The target is a bacterial carbonic anhydrase: MSKNLLWDTALAKLKAGNDRFVNEQAEGKKQAMDRRQELTKGQAPWAIILSCADSRVVPELAFDTGLGELFVIRVAGNIANTSTIASIEYAVAHLDVNLIVVMGHESCGAVTAAMAEGDAESNNLKHLLDYIQPALSACPNCQDVNEVVKKNAELTAEALAANSSIIQNEIQNGELKVFSAYYNLSDGHVDFFEEA

The starting binder is a nanobody, numbered sequentially along its chain: QVQLVESVGGLVQPGDSLRLSCAASGPGILLMAMAWFRQVPGKEREFVSHIEVDGSTNYADSVEGRFTISRDSAKRTVYLQMNTLAPEDTAAYYCAALKQDGDPDNPEERVQSWGQGTLVTVSS

Folding the sequences together gives this model.
Amino acid sequence: MSKNLLWDTALAKLKAGNDRFVNEQAEGKKQAMDRRQELTKGQAPWAIILSCADSRVVPELAFDTGLGELFVIRVAGNIANTSTIASIEYAVAHLDVNLIVVMGHESCGAVTAAMAEGDAESNNLKHLLDYIQPALSACPNCQDVNEVVKKNAELTAEALAANSSIIQNEIQNGELKVFSAYYNLSDGHVDFFEEA
Amino acid sequence: QVQLVESVGGLVQPGDSLRLSCAASGPGILLMAMAWFRQVPGKEREFVSHIEVDGSTNYADSVEGRFTISRDSAKRTVYLQMNTLAPEDTAAYYCAALKQDGDPDNPEERVQSWGQGTLVTVSS
């Protein structure tokens, strides 16, 4: 079987879609019944997005993509735990996706919560916030929540390869790339950072 | 790419305490579990303890109640506090970085990187 889009072509498509979103020129393609029927035979997404679950951050909208184009994992704080890593591994190994983007966002509530003093309200929340705590440790001079947000996305992107032989092998053979990114709530622009 | 360096071990008496540390560096280390293993010369390496990213810990039966694992993410260091040491604790101790997934019955499968090891001798 032919491989999916090369990672650099996929990245260019994300940037072009985000440019349309920012400029209010979204095309809104691949959302109708004929696309739904086409997808009953399978999916072939060309990028993986690990994003926050924040209701203001919707990757398919921000990148002007339709049904079946992105493999999206959303969790508060865009963290890399066993389940989110496994979801990414599935797309890499079984769907041949060559691009992963870990996308934090401006004013992330989960990062704000991790920066707050006091105990988490539940063990489930503690687990979630503990995956963000390393960003605070790696950024001791960060005053702004958004600096911590960017550090969190960066460390999370690095953690994917460190915690996954599947992901690491595909990076080493030159097939797969992982980027961290930052979504600006104010204008919808996504800043992409150097590959991890 | 992850690198782990254990502190110098030592020679101690039965009943003594000793604290080992492991300096950890490299990409992804802060979002990995950390562990200690040990090996008596001529025997297979055995699990001692691990600490997960969320702070939860697990111990081998032979050390539970006597040993405590902890980590300081700001200093990028994991510790093993060893109390009430006995001659049976004499071994080379290894720090390890663990992937988040693996076979729970074979903790060595989780190991991504090993330290060089440090010798702890408890006189008999």

All structures and binding outcomes here are computed predictions, not measurements.

## Candidate 1: L30G/Q100D

In the starting nanobody, our first baseline, L30 in CDR1 rests against target P134. Q100 in CDR3 hydrogen-bonds to the target backbone at A80 and T82, contacts N81, Y131 and N163, and bonds to N163 through its own backbone.

Together, L30G and Q100D rank far worse, and the model finds no convincing pose. Glycine gives up a hydrophobic contact, while aspartate is shorter than glutamine and charged, so either could be responsible.

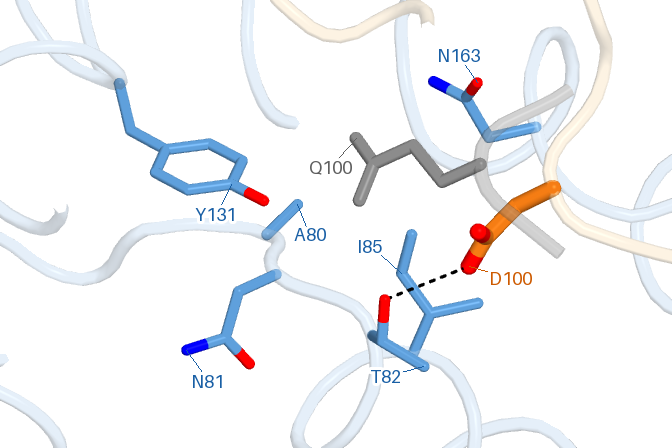
Q100D near target A80, N81, T82, Y131 and N163, with the old side chain gray, the new one orange and target residues blue. Only one of the repeated predictions is pictured each time, with dashes for its possible hydrogen bonds; a bond that most other predictions lack is treated as absent in the text.

## Candidate 2: Q100M

Q100M alone replaces the amide that reaches the target backbone at A80 and T82 with a nonpolar side chain of similar length.

This is expected to hurt badly, and no reliable complex emerges. In this particular background, the glutamine's hydrogen bonds may be needed to settle CDR3 on the target.

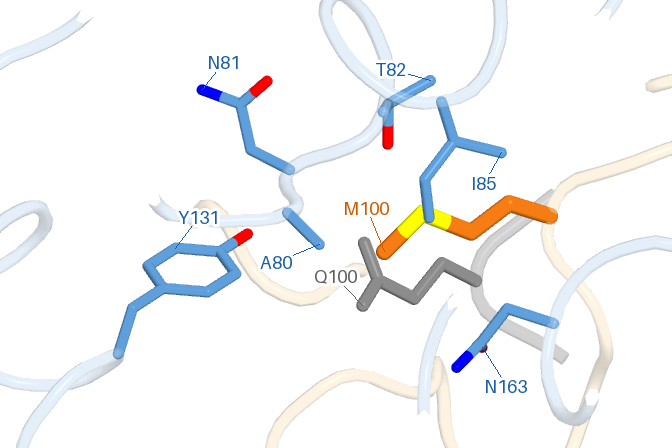
Q100M with target A80, N81, T82, I85, Y131 and N163.

## Candidate 3: K99R/Q100M

Here Q100M is paired with K99R, next door in CDR3. The original lysine lies against target N163 and hydrogen-bonds to S165.

The pair ranks far worse than the baseline, again without a trustworthy pose. Arginine evidently does not rescue the methionine here.

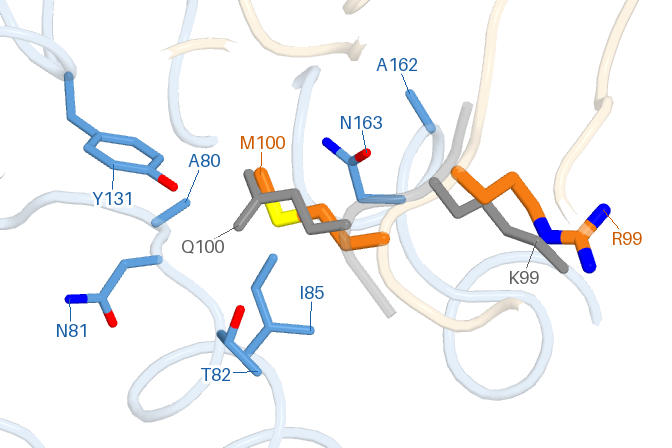
K99R/Q100M with target N81, T82, Y131, A162 and N163.

## Candidate 4: K99R

K99R now stands alone, changing the residue beside target N163 and S165 while Q100 stays in place.

It ranks better and becomes the baseline. R99 keeps the N163 contact but not the bond to S165. Binder Q100 gains a hydrogen bond to target T82 and loses the one to A80, while binder D101 forms new ones with the target backbone at N163 and S165. Arginine probably seats the loop more favorably while preserving the positive charge.

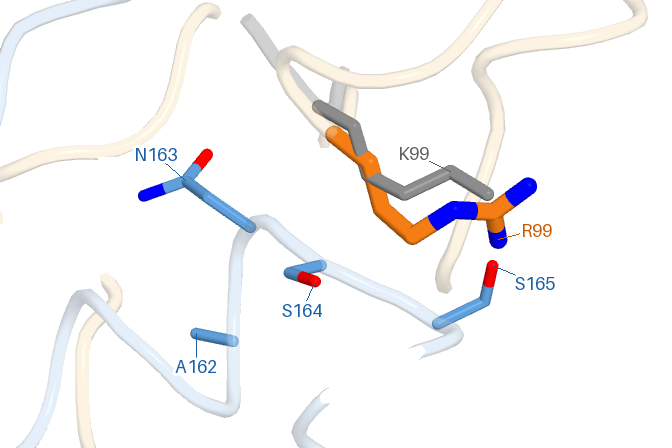
K99R with target A162, N163, S164 and S165.

## Candidate 5: L31M/D101N

L31 in CDR1 nestles among target Y131, P134, L155 and A159, with its backbone bonded to N163. D101 in CDR3 hydrogen-bonds to target N163 and S165 but sits near the like-charged E89.

Though chemically conservative, L31M/D101N is expected to hurt severely, and the binding pose becomes uncertain. Methionine may fit the hydrophobic patch less snugly, or asparagine may disturb the bonding to S165. Removing the apparent repulsion is not enough to carry the pair.

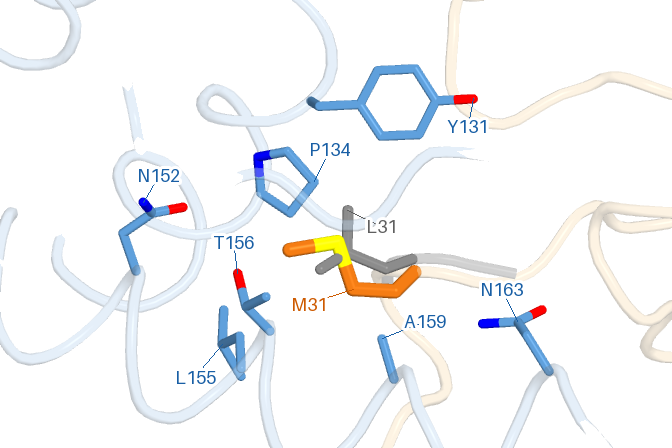
L31M with target Y131, P134, L155, A159 and N163.

## Candidate 6: E109S/R110Y

E109S and R110Y replace two charged residues farther along CDR3, neither in steady contact with the target.

The candidate ranks better, so both substitutions join the baseline. The new residues also stay off the target. Binder D101 now leans against target S165, while binder Q100 and D101 each give up a backbone-mediated bond to N163. An effect on loop shape is plausible, but the contacts do not explain the gain.

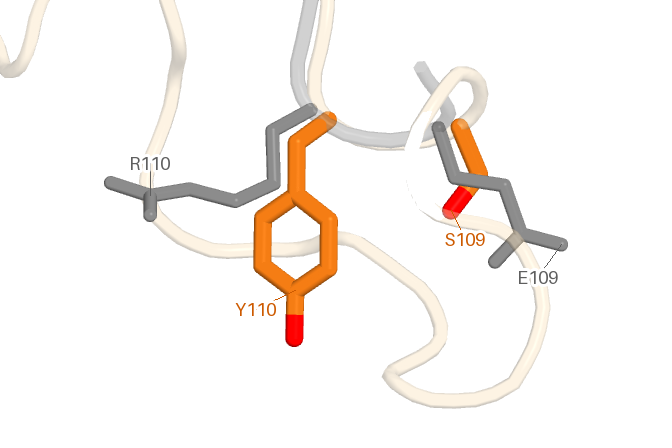
E109S/R110Y, with no target residue close enough to draw.

## Candidate 7: A33I

A33I enlarges a CDR1 residue that has no lasting contact with the target.

The ranking is far worse. Isoleucine makes no steady contact either, so the interface offers no direct explanation. Its branched bulk may crowd the nanobody's own structure and shift the binding loops.

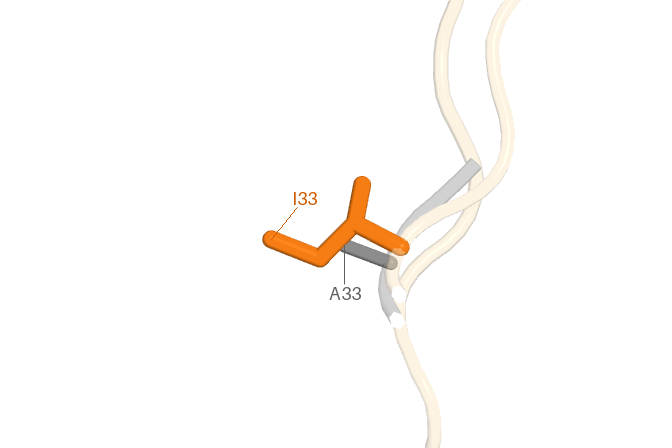
A33I, with no target residue close enough to draw.

## Candidate 8: P27K/D54G

P27 in CDR1 sits against target E158. D54 in CDR2 hydrogen-bonds to target H127 and, through its backbone, to K126.

P27K/D54G is expected to hurt. K27 still touches E158 but forms no salt bridge, and G54 keeps the K126 bond while losing the one to H127. That loss could account for the decline, as could the removal of proline's rigidity.

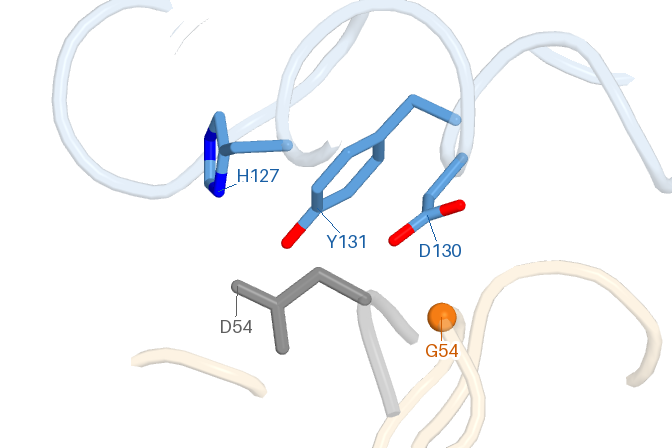
D54G with target H127, D130 and Y131.

## Candidate 9: G28S/R99E

G28S adds a side chain where CDR1 just grazes target E158, A159 and A162. R99E reverses the charge on the binder residue beside target N163.

With both, the design ranks far worse and cannot be placed with confidence. Serine may crowd the helix, or glutamate may be unwelcome so close to the binder's own D101.

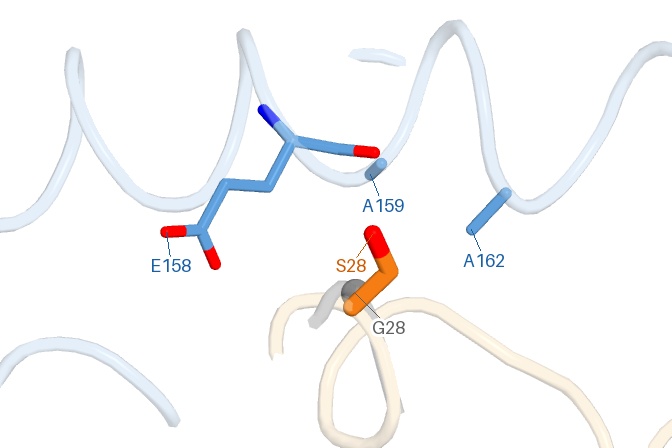
G28S, laid onto the earlier design's pose, with target E158, A159 and A162.

## Candidate 10: P27I/V53E

P27I alters the CDR1 contact with target E158, and V53E changes the CDR2 valine that lies against target Y131.

A large drop in rank follows, with no dependable pose. Putting a carboxylate against the aromatic ring, near target D130, is a plausible cost, though the lost proline may also contribute.

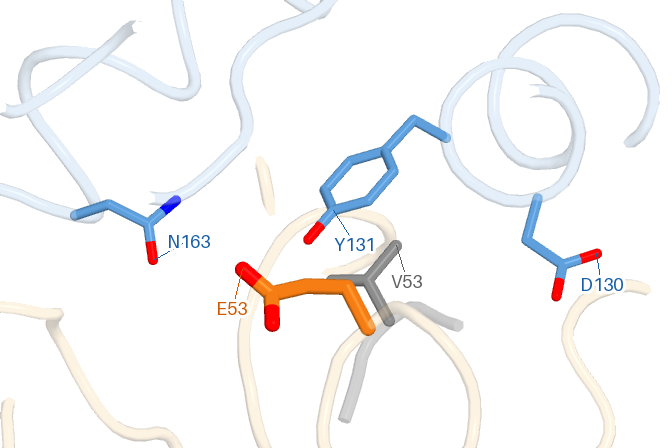
V53E with target D130, Y131 and N163.

## Candidate 11: Q112L

Q112, late in CDR3, only brushes target A162, and Q112L makes it hydrophobic.

This ranks worse. Leucine's contact with A162 is just as marginal, so it probably gives up a polar group without burying enough surface in return.

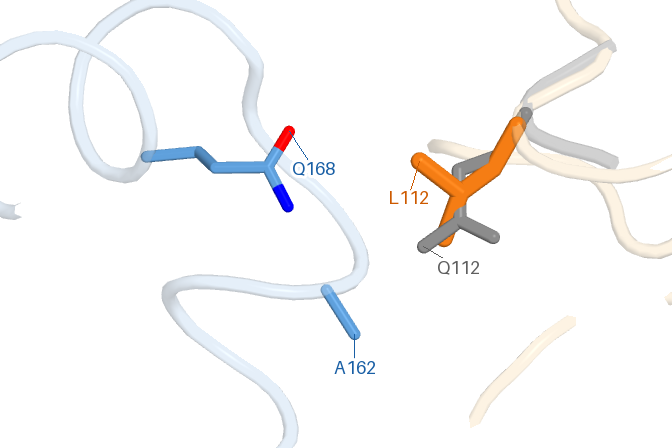
Q112L with target A162 and Q168.

## Candidate 12: R99L

R99L puts a neutral, shorter side chain at the CDR3 position that lies along target N163.

It is expected to hurt considerably. L99 still contacts N163, and binder Q112 gains a hydrogen bond to the backbone of target A162, but binder D101 no longer nestles against S165. Since lysine and arginine both support a pose and arginine outranks leucine, a long, positive side chain likely helps organize this loop.

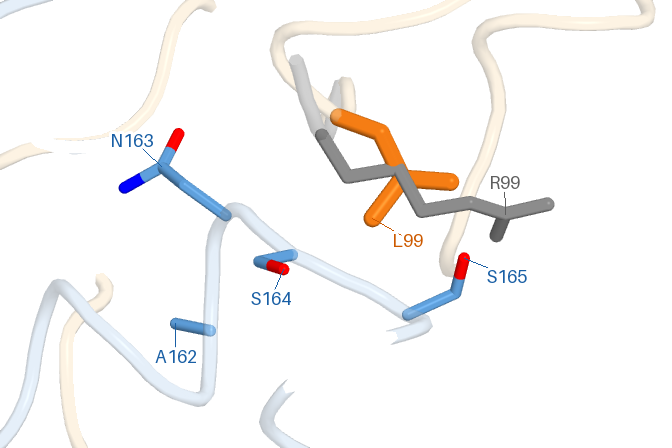
R99L with target A162, N163, S164 and S165.

## Candidate 13: I29V/Q100M

I29V trims a CDR1 residue with no steady target contact, and Q100M returns. In the current baseline, Q100 hydrogen-bonds to target T82, lies against N163 and pairs with it backbone to backbone.

This time the design ranks better and becomes the baseline. V29 stays off the target, while M100 keeps the backbone bond and fits against N81, T82, I85 and N163. Nonpolar contact may now compensate for the lost amide. The difference from candidate 3 is I29V together with E109S/R110Y, so methionine's fit seems to depend on context, and neither new substitution can take sole credit.

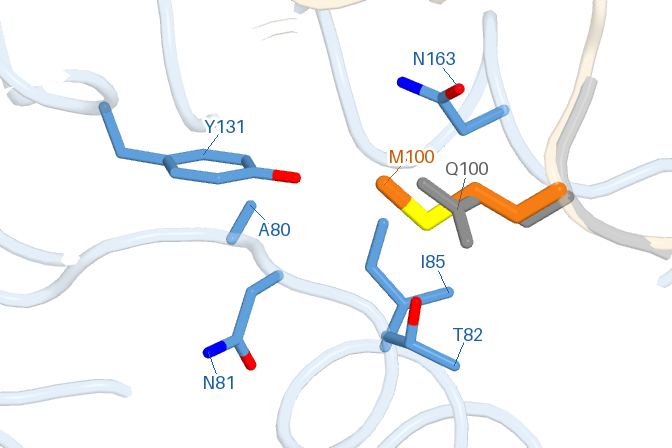
Q100M with target A80, N81, T82, I85, Y131 and N163.

## Candidate 14: D54V/D101K

Binder D54 contacts target H127 and hydrogen-bonds to it and to K126. Binder D101, still near target E89, rests against S164 and S165 and bonds to the latter's side chain and backbone.

D54V/D101K ranks far worse. V54 touches H127, D130 and Y131 without hydrogen bonding, and K101 merely skims I166, forming no salt bridge with E89. The polar anchors lost at these sites probably outweigh the added packing.

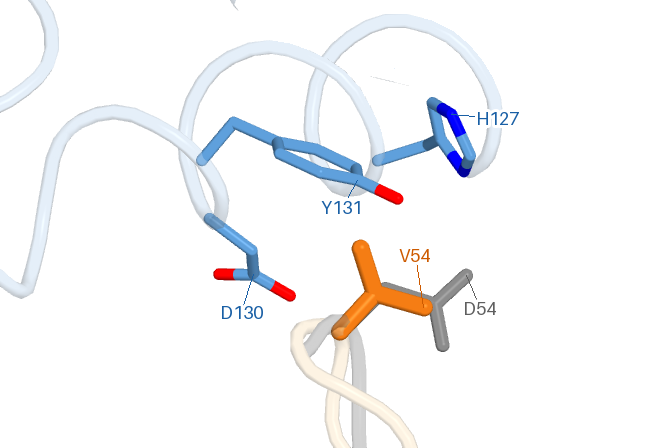
D54V with target H127, D130 and Y131.

## Candidate 15: D54R/D101S

D54R/D101S changes the same binder aspartates, one bonded to target K126 and H127 and the other to S165.

The combination is expected to hurt. R54 hydrogen-bonds to H127, contacts Y131 and forms a salt bridge with D130, and binder M100 gains a backbone bond to target N163. However, the K126 bond is gone, and S101 only grazes E89 and N163. Losing the hold on S165 may cost more than arginine adds, though the substitutions are not tested separately.

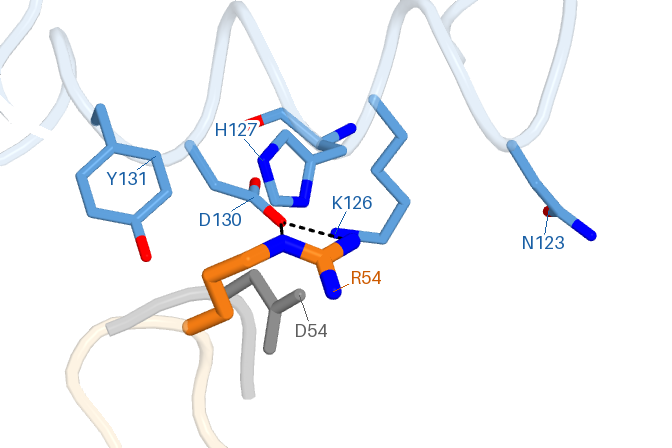
D54R with target K126, H127, D130 and Y131.

## What the predictions favor

The best design is candidate 13, carrying I29V/K99R/Q100M/E109S/R110Y. It ranks far better than the start and has a confidently predicted interface.

Its sequence is: QVQLVESVGGLVQPGDSLRLSCAASGPGVLLMAMAWFRQVPGKEREFVSHIEVDGSTNYADSVEGRFTISRDSAKRTVYLQMNTLAPEDTAAYYCAALRMDGDPDNPESYVQSWGQGTLVTVSS

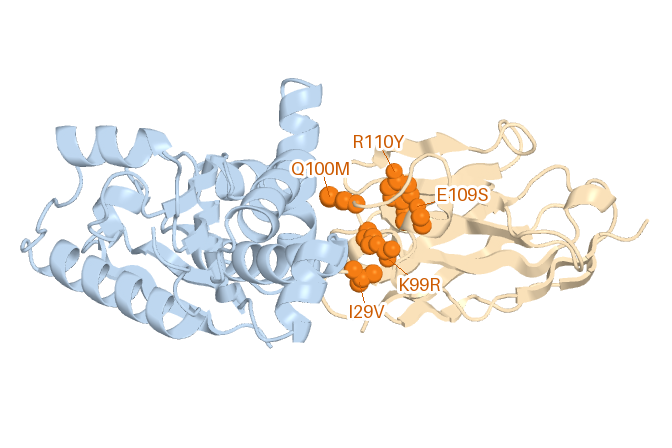
The final complex, with the target pale blue, the binder pale orange and side chains that differ from the start as orange spheres.

On this largely helical site, the predictions favor hydrophobic residues at binder L30, L31, M32 and V53, covering target Y131, P134, L155, A159 and A162. Binder P27 and G28 lie against target E158, the glycine bonding through its backbone. These preferences rest on modelled contacts and, for most positions, paired substitutions.

In CDR3, position 99 favors a long, positive side chain beside target N163, with arginine ahead of lysine. Methionine at 100 suits target N81, T82 and I85, but only in the background that includes V29, S109 and Y110. Aspartate is the best-supported choice at binder 54, for target K126 and H127, and at binder 101, for target S165, despite nearby E89.

The predictions argue against leucine at binder 99 or 112, added bulk at 33 and, less certainly, negative charge at 53 or 99. They also discourage trading the aspartates' established hydrogen bonds for charge pairings that merely look attractive.